The target is a SnoaL-like domain-containing protein from Gammaproteobacteria.

Target sequence: MNTTKCLKTLLLSLFAAASFNSAVAAESTNTLAIQDAVEINNPTLWPKPANPVAKGSEQSSALKVVQGFFAAYGAGDMETLKQYVAEDVEWHIPGRHKLAGTKRGIDEFVGFFNQLGKAGFKAEVMILAANDTYVIDAHRGWSTAEGEQIDVNWVLLYQIKDGKIQRVQNFSGDLYRSDAFFNHFFAE

Starting minibinder sequence: SFFYFFYDFSDEEIRQAADEAEEMLREGSLDPDDRLLVALILKMMARQTDDPELKERLERLIERLRQ

Predicted structure:
């Protein structure tokens, strides 16, 4: 692995990096969190790796498409975003809450992500893995907003077609918890 | 906006990314797709910092990457 590949991978890892310290501090101050240590959604069970990119995926063109999408969206560059996302993209949100269902086309899924932003949603990626067509993202996702709390793992399955995201299926680690969260924040 | 899903970068992390981007440019080994990706990441980071000197540094790097 040459120096250029290491540096590029490091920059992309910074994009996905998150602080571990807040989870440790929360555990030290919460007796109920100690009693619930075996609960699968306890974030201290899922430490963030130094590099979430799976071995063998570092140069995947499919993975670069997904990374380009997130970078373009995060940069507010909607024109460049169209280079990574199919015009007729399908982005599925699971559950029975008001925002569940398949977002069709760029405008609909951008609208959904903007609503998540209002709820203070954060993510911490554990693994990014890819083959020639599919990308898997597993991450911890939590809300910083007041009220109904969510802190669960999520998995996204991306399908890449003609160099663009064509379809995404989102999997919640706890559909009952995510339904309660989204129904609380988007009641009415 | 969408970065609500992702880590909020500190100014120190942004400086590290800028240092790495400069090294990649000096090595001259980035193909056009990699140049675009790095430029997008730096553009995202420039939106997160309030330090005007760091923001200006990132903008200069983004311009160099577009060449």
């Amino acid at each position: 692995m040459n120096t250029t590949k290491c540096l590029k991978t490091l920059l992309l890892s910074l994009f996905a990096a998150a602080s571990f310290n807040s989870a440790v501090a929360a555990e030290s101050t919460n007796t109920l969190a100690i009693q619930d240590a075996v609960e699968i959604n306890n974030p201290t069970l899922w430490p963030k790796p130094a590099n979430p990119v799976a071995k063998g995926s570092e140069q995947s063109s499919a993975l670069k498409v997904v990374q380009g999408f997130f970078a373009a969206y995060g940069a507010g560059d909607m024109e460049t975003l169209k280079q990574y996302v199919a015009e007729d993209v399908e982005w599925h949100i699971p559950g029975r809450h008001k925002l569940a269902g398949t977002k069709r086309g760029i405008d609909e899924f951008v609208g959904f992500f903007n609503q998540l932003g209002k709820a203070g949603f954060k993510a911490e990626v554990m693994i990014l893995a890819a083959n020639d067509t599919y990308v898997i993202d597993a991450h911890r996702g939590w809300s910083t907003a007041e009220g109904e709390q969510i802190d669960v793992n999520w998995v996204l399955l991306y399908q890449i077609k003609d160099g663009k995201i064509q379809r995404v299926q989102n999997f919640s680690g706890d559909l009952y918890r995510s339904d309660a969260f989204f129904n609380h924040f988007f009641a009415e | 906006s969408f970065f609500y899903f992702f880590y909020d970068f500190s100014d120190e992390e942004i400086r590290q990314a800028a240092d790495e981007a400069e090294e990649m440019l000096r090595e001259g080994s980035l193909d056009p797709d990699d140049r675009l990706l790095v430029a997008l990441i730096l553009k995202m980071m420039a939106r997160q910092t309030d330090d005007p000197e760091l923001k200006e540094r990132l903008e200069r790097l983004i311009e160099r990457l577009r060449q």

Every structure and binding outcome here comes from computation rather than experiment.

## Variant 1: p.Phe6Ser + p.Glu27Asn

The starting design is our first baseline. Its loop residue Phe6 rests against target Phe70, while Glu27, in helix 1, grazes target Thr4. Predicted affinity following both mutations is maintained, and the baseline stays.

Neither new residue makes much contact, but the binder shifts and its Tyr7 takes over target Phe70, which may compensate.

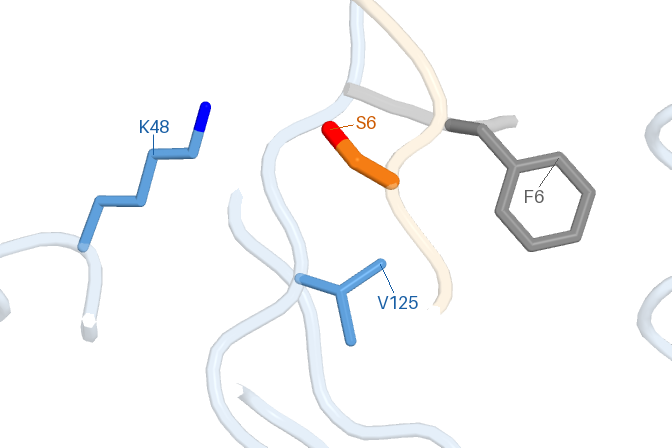
p.Phe6Ser near target Lys48 and Val125, with the old side chain gray, the new one orange and target residues blue. Here and below, any dashes link polar atoms that lie close in one sampled model; the text counts only contacts that most of the models share.

## Variant 2: p.Phe2Ile

In the binder's loop, Phe2 lies against target Tyr73. The binder bearing isoleucine is predicted to stick about as well as the baseline, which is retained.

Ile2 meets target His139 and Trp154 in a shifted pose, suggesting that the loop has alternative resting places.

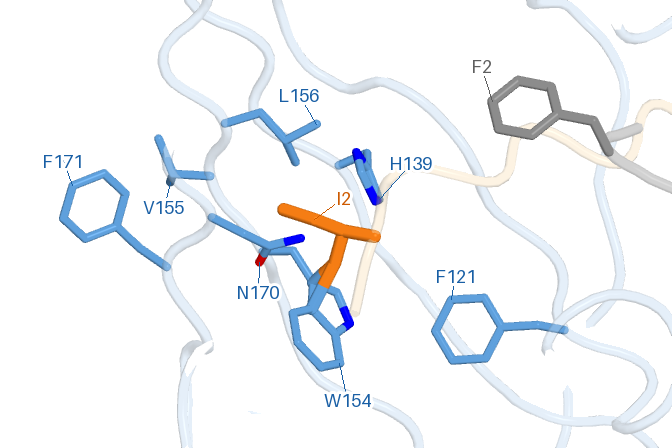
p.Phe2Ile, with target residues including His139 and Trp154.

## Variant 3: p.Phe5Trp + p.Phe6Ala

Binder Phe5 contacts target Phe113, Leu116 and Phe121, with backbone hydrogen bonds to Phe121 and Ala123; Phe6 touches target Phe70. With both replaced, the binder is expected to bind much as before, and the baseline stands.

Trp5 only brushes target Val125, and Ala6 has no lasting partner. The contacts do not explain this tolerance.

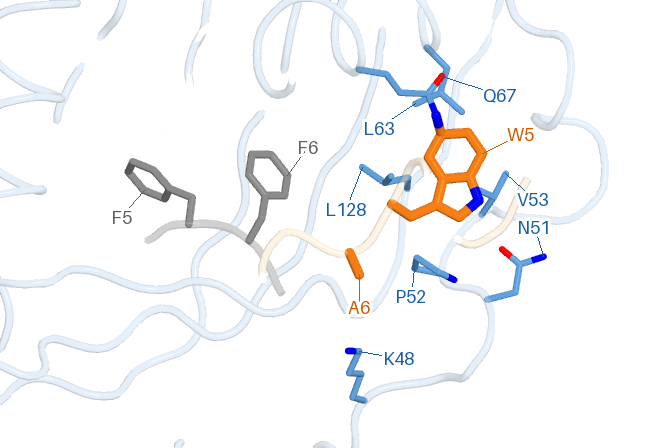
p.Phe5Trp + p.Phe6Ala, with target residues including Lys48, Gln67 and Leu128.

## Variant 4: p.Ser1Ala

The binder's first residue, Ser1, lightly touches target Gly117. Computed affinity with alanine is essentially unchanged, so serine stays.

Ala1 grazes target Asn51 instead; this terminus probably contributes little.

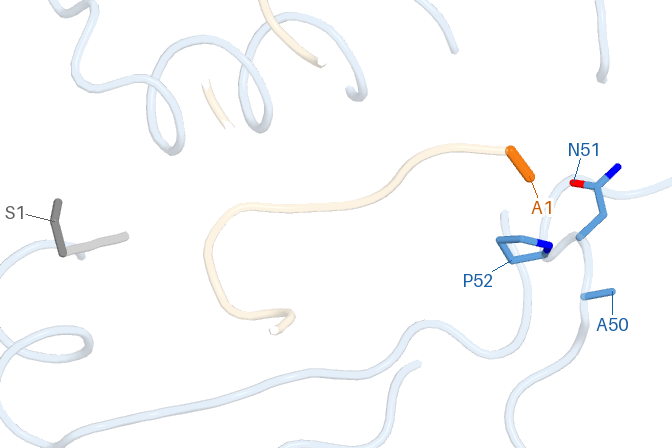
p.Ser1Ala beside target Ala50, Asn51 and Pro52.

## Variant 5: p.Ala17Leu + p.Ile41Trp

Binder Ala17, in helix 1, has no consistent partner; Ile41, in helix 2, skims target Leu11 and Ala71. The binder bearing both mutations is predicted to stick worse than the baseline.

Trp41 presses on target Gln67 and Ala71, while Leu17 remains unengaged. Binder Leu36 loses target Thr80, and Leu40 loses target Asp77. The bulky indole may displace helix 2, although its effect is not isolated.

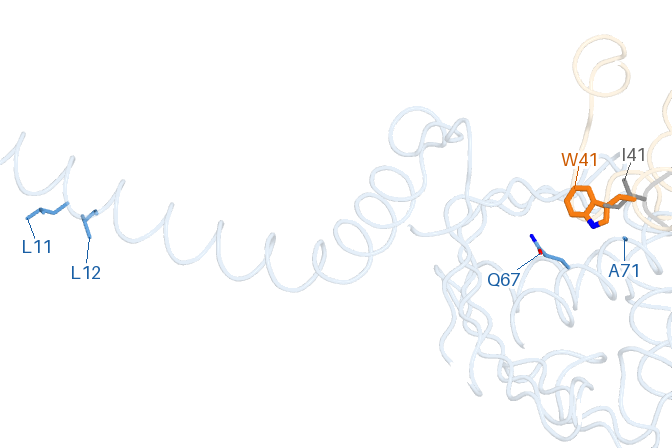
p.Ile41Trp among target Leu11, Leu12, Gln67 and Ala71.

## Variant 6: p.Tyr4Phe + p.Ile41Thr

Binder loop residue Tyr4 brushes target Phe121, Lys122 and Ala123, and Ile41 skims target Leu11 and Ala71. With these mutations, modelling suggests, the binder may well bind more avidly. This becomes the baseline.

The pose shifts, placing Phe4 against target Phe70, while Thr41 just reaches target Ala71. Losing the ring's hydroxyl may favor burial, and a smaller residue 41 may ease the helix's fit; neither can be credited alone.

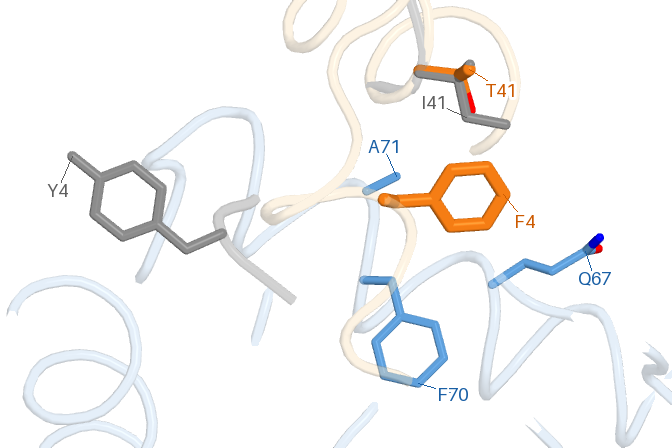
p.Tyr4Phe + p.Ile41Thr with target Gln67, Phe70 and Ala71.

## Variant 7: p.Phe6Val + p.Tyr7Glu

Binder Phe6 now contacts target Leu116, Gly117, Phe121 and Lys122. Its neighbor Tyr7 hydrogen-bonds to target Lys48 and leans on Glu124. Predicted affinity following these mutations decreases relative to the baseline.

Val6 touches target Tyr73, and Glu7 forms a salt bridge with target Lys48. That charge pair apparently cannot repay the loss of two rings.

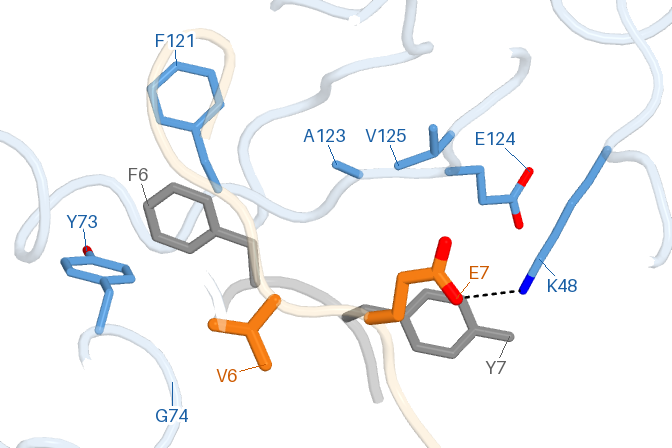
p.Phe6Val + p.Tyr7Glu, with target residues including Lys48, Tyr73 and Glu124.

## Variant 8: p.Phe4Met + p.Leu37Glu

Binder Phe4 sits against target Phe70, and Leu37, in helix 2, against target Gln67. The binder bearing this pair is predicted to stick far worse than the baseline.

No reliable binding arrangement emerges. Burying a charge at position 37 could be costly, as could removing the ring.

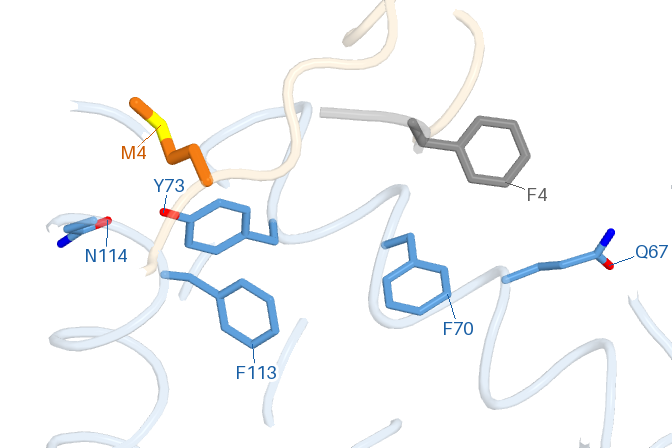
p.Phe4Met overlaid on the baseline pose, with target residues including Phe70 and Tyr73.

## Variant 9: p.Phe6Leu + p.Arg47Ser

Binder Phe6 occupies the patch around target Phe121. Arg47, in helix 2, touches target Ala75 and hydrogen-bonds to its backbone. With both replaced, the binder is expected to bind far less avidly.

Leu6 makes only glancing contacts, Ser47 makes no steady ones, and binder Met44 loses target Ala75. Both loop and helix probably lose support.

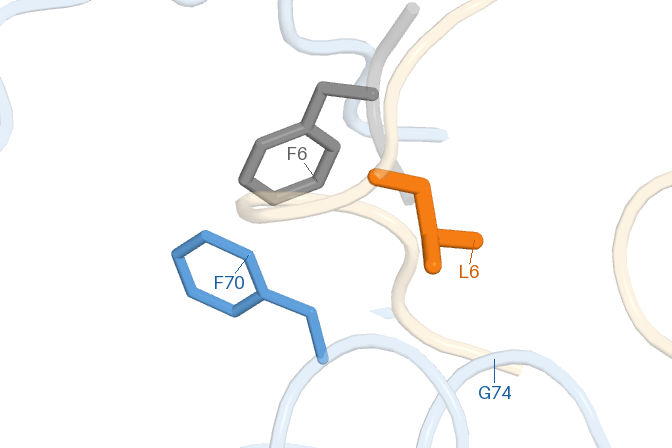
p.Phe6Leu near target Phe70 and Gly74.

## Variant 10: p.Phe6Ile + p.Asp34Val

Binder Phe6 covers the same patch, while Asp34, in helix 2, forms a salt bridge with target Lys64. Computed affinity following these mutations falls sharply from the baseline.

Ile6 merely grazes target Lys122 and Ala123, and Val34 cannot pair with lysine. Either loss could be responsible.

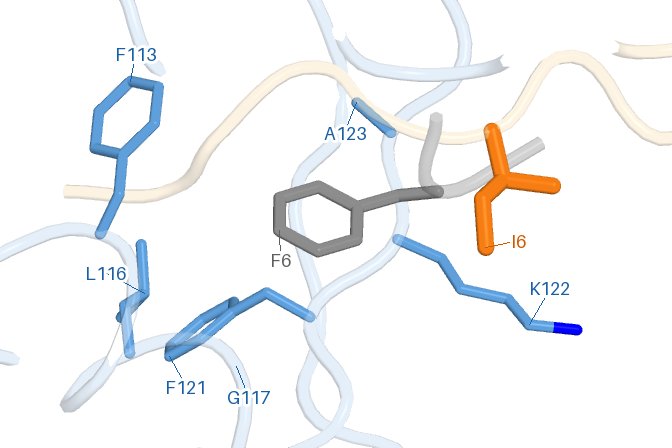
p.Phe6Ile, with target residues including Phe121, Lys122 and Ala123.

## Variant 11: p.Phe4Ile + p.Met44Tyr

Binder Phe4 meets target Phe70, and Met44, in helix 2, covers target Gly74 and Ala75. The binder bearing both mutations is modelled as sticking worse than the baseline.

Tyr44 keeps methionine's partners, whereas Ile4 scarcely reaches target Phe70. Poorer loop packing is plausible, but tyrosine's bulk may also matter.

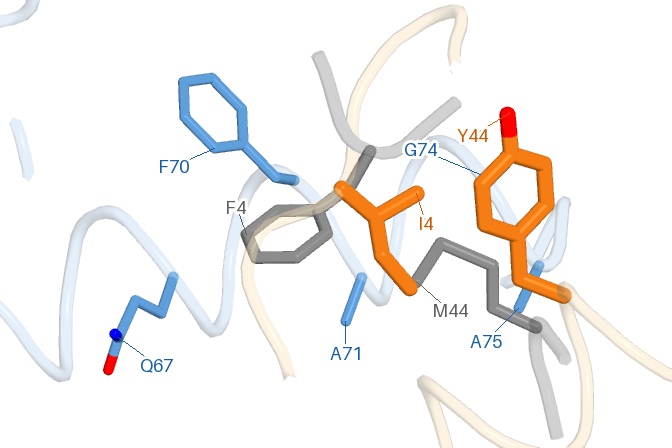
p.Phe4Ile + p.Met44Tyr, with target residues including Phe70, Gly74 and Ala75.

## Variant 12: p.Phe9Tyr

Binder loop residue Phe9 has no persistent target contact in this baseline. With tyrosine, the binder is predicted to bind much as before, so phenylalanine stays.

Tyr9 is also unengaged. Binder Phe4 leaves target Phe70 while Phe5 gains target Gln67 and Leu128, so that particular ring pairing seems replaceable.

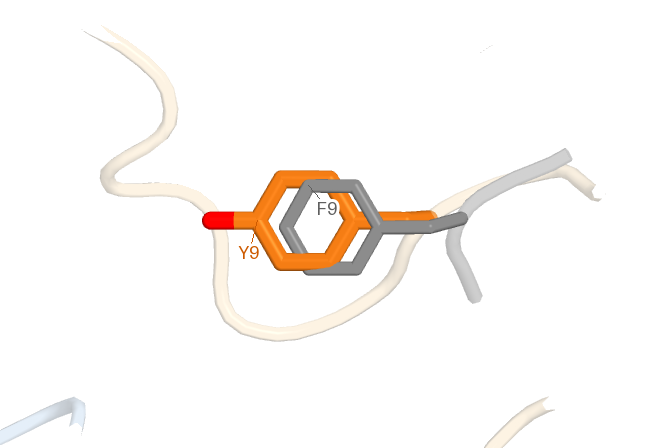
p.Phe9Tyr, with no target residue close enough to draw.

## Variant 13: p.Asp8Tyr + p.Thr41Met

Binder loop residue Asp8 forms a salt bridge with target Lys122, and Thr41 brushes target Ala71. Predicted affinity following both mutations holds level, and the baseline is kept.

Tyr8 lies against target Lys122, Glu124 and Trp142, its backbone hydrogen-bonding to Lys48 and Ala123. Met41 reaches target Gln67. Losing the salt bridge and other loop contacts may cancel these gains.

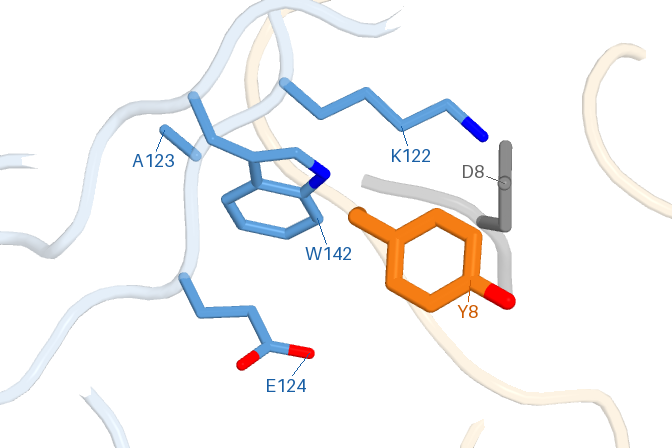
p.Asp8Tyr with target Lys122, Ala123, Glu124 and Trp142.

## Variant 14: p.Leu40Phe

Leu40, in binder helix 2, nestles among target Ala71, Ala72, Asp77, Thr80 and Tyr84. The binder bearing phenylalanine is predicted to stick far worse than the baseline.

It cannot be placed with confidence. The rigid ring is probably too large for this site.

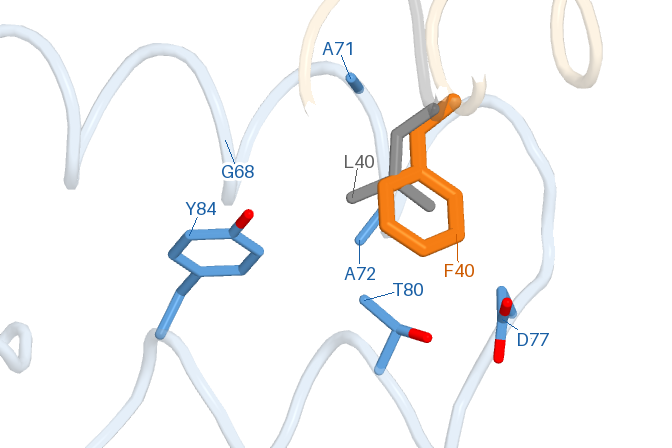
p.Leu40Phe, with target residues including Ala71, Thr80 and Tyr84.

## Variant 15: p.Phe5Tyr + p.Leu40Pro

Binder Phe5 contacts target Phe70, Tyr73 and Phe113, while Leu40 fills the site beside target Ala71. With these mutations, the binder is expected to bind far less avidly.

Again there is no trustworthy pose. Proline lacks a backbone amide hydrogen and likely disrupts helix 2, though burying the Tyr5 hydroxyl could contribute.

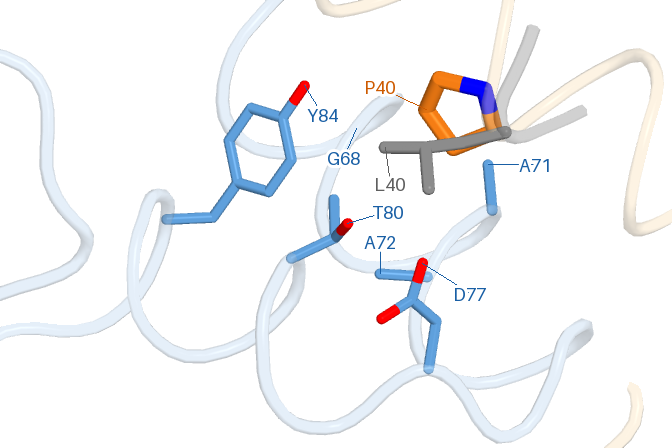
p.Leu40Pro, with target residues including Ala71, Ala72 and Thr80.

## Variant 16: p.Leu40Val

Binder Leu40 spans the site from target Ala71 and Ala72 to Asp77, Thr80 and Tyr84. Predicted affinity with valine increases greatly, and this variant becomes the baseline.

Val40 retains target Ala71, Ala72 and Thr80. Binder Leu36 gains target Gln83 and Tyr84, and Lys43 settles against target Asp77. A smaller side chain probably lets the helix seat more closely, provided its backbone stays regular.

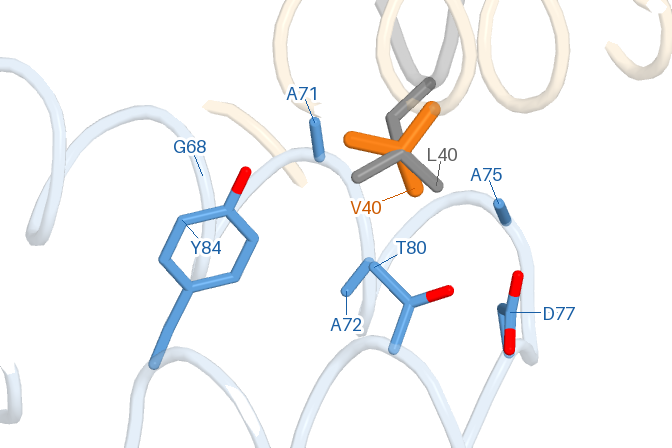
p.Leu40Val, with target residues including Ala71, Ala72 and Thr80.

## Variant 17: p.Phe2Asn + p.Asp8Thr

Binder Phe2 now lacks a stable partner, and Asp8 only grazes target Lys122. With both replaced, the prediction is that the binder may well bind more avidly. Both mutations are kept.

Asn2 meets target Gly117 and Lys118. Thr8 hydrogen-bonds to target Lys48 and Glu124 through both backbone and side chain, and binder Phe3 gains target Tyr73, Gly76 and Met78. The polar pair may help position the intervening rings, but their separate effects are unknown.

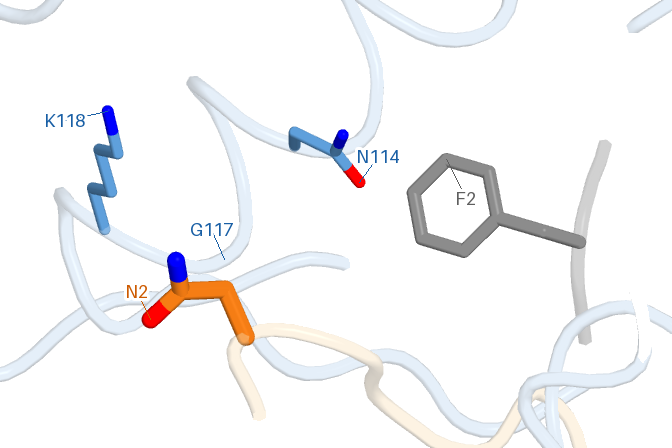
p.Phe2Asn near target Asn114, Gly117 and Lys118.

## What the predictions favor

The best design is variant 17, carrying p.Phe2Asn + p.Tyr4Phe + p.Asp8Thr + p.Leu40Val + p.Ile41Thr. Its interface is confidently modelled, and its predicted binding is far better than the starting design's.

Final sequence: SNFFFFYTFSDEEIRQAADEAEEMLREGSLDPDDRLLVAVTLKMMARQTDDPELKERLERLIERLRQ

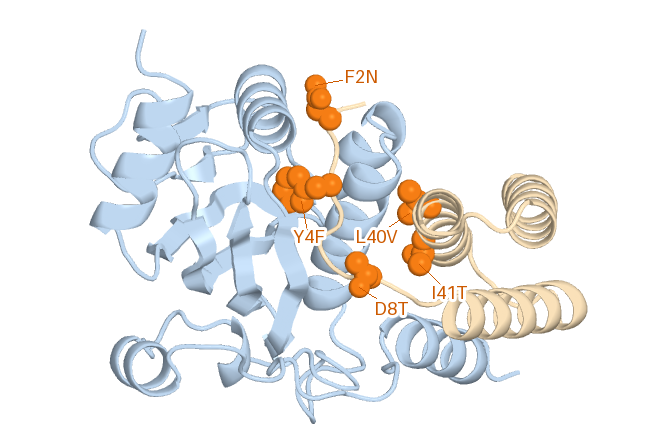
The whole final complex, with the target pale blue, the binder pale orange and side chains that differ from the start as orange spheres.

The predictions favor an aromatic binder loop. Positions 3 to 6 cover the hydrophobic surface around target Phe70, Tyr73, Phe113 and Phe121, with Tyr7 against target Lys48 and polar Asn2 and Thr8 on either side. This loop changes partners readily and tolerates ring losses in the starting design. After variant 6, every variant removing the ring at position 4 or 6 fares worse, though always alongside another mutation.

Along binder helix 2, the clearest preference is for a small hydrophobic residue, valine, at position 40. Leu36, Leu37 and Met44 provide the surrounding packing, and the favored design has threonine at 41. Asp34 and Lys43 pair with target Lys64 and Asp77 respectively, while Arg47 hydrogen-bonds to the backbone of target Gly74 and Ala75. Binder helix 1 adds largely untested contacts with target Leu7, Leu10 and Leu14.

The predictions argue directly against phenylalanine at binder position 40. Paired mutations also caution against proline there, tryptophan at 41, glutamate at 37, tyrosine at 44, and removing Tyr7, Asp34 or Arg47.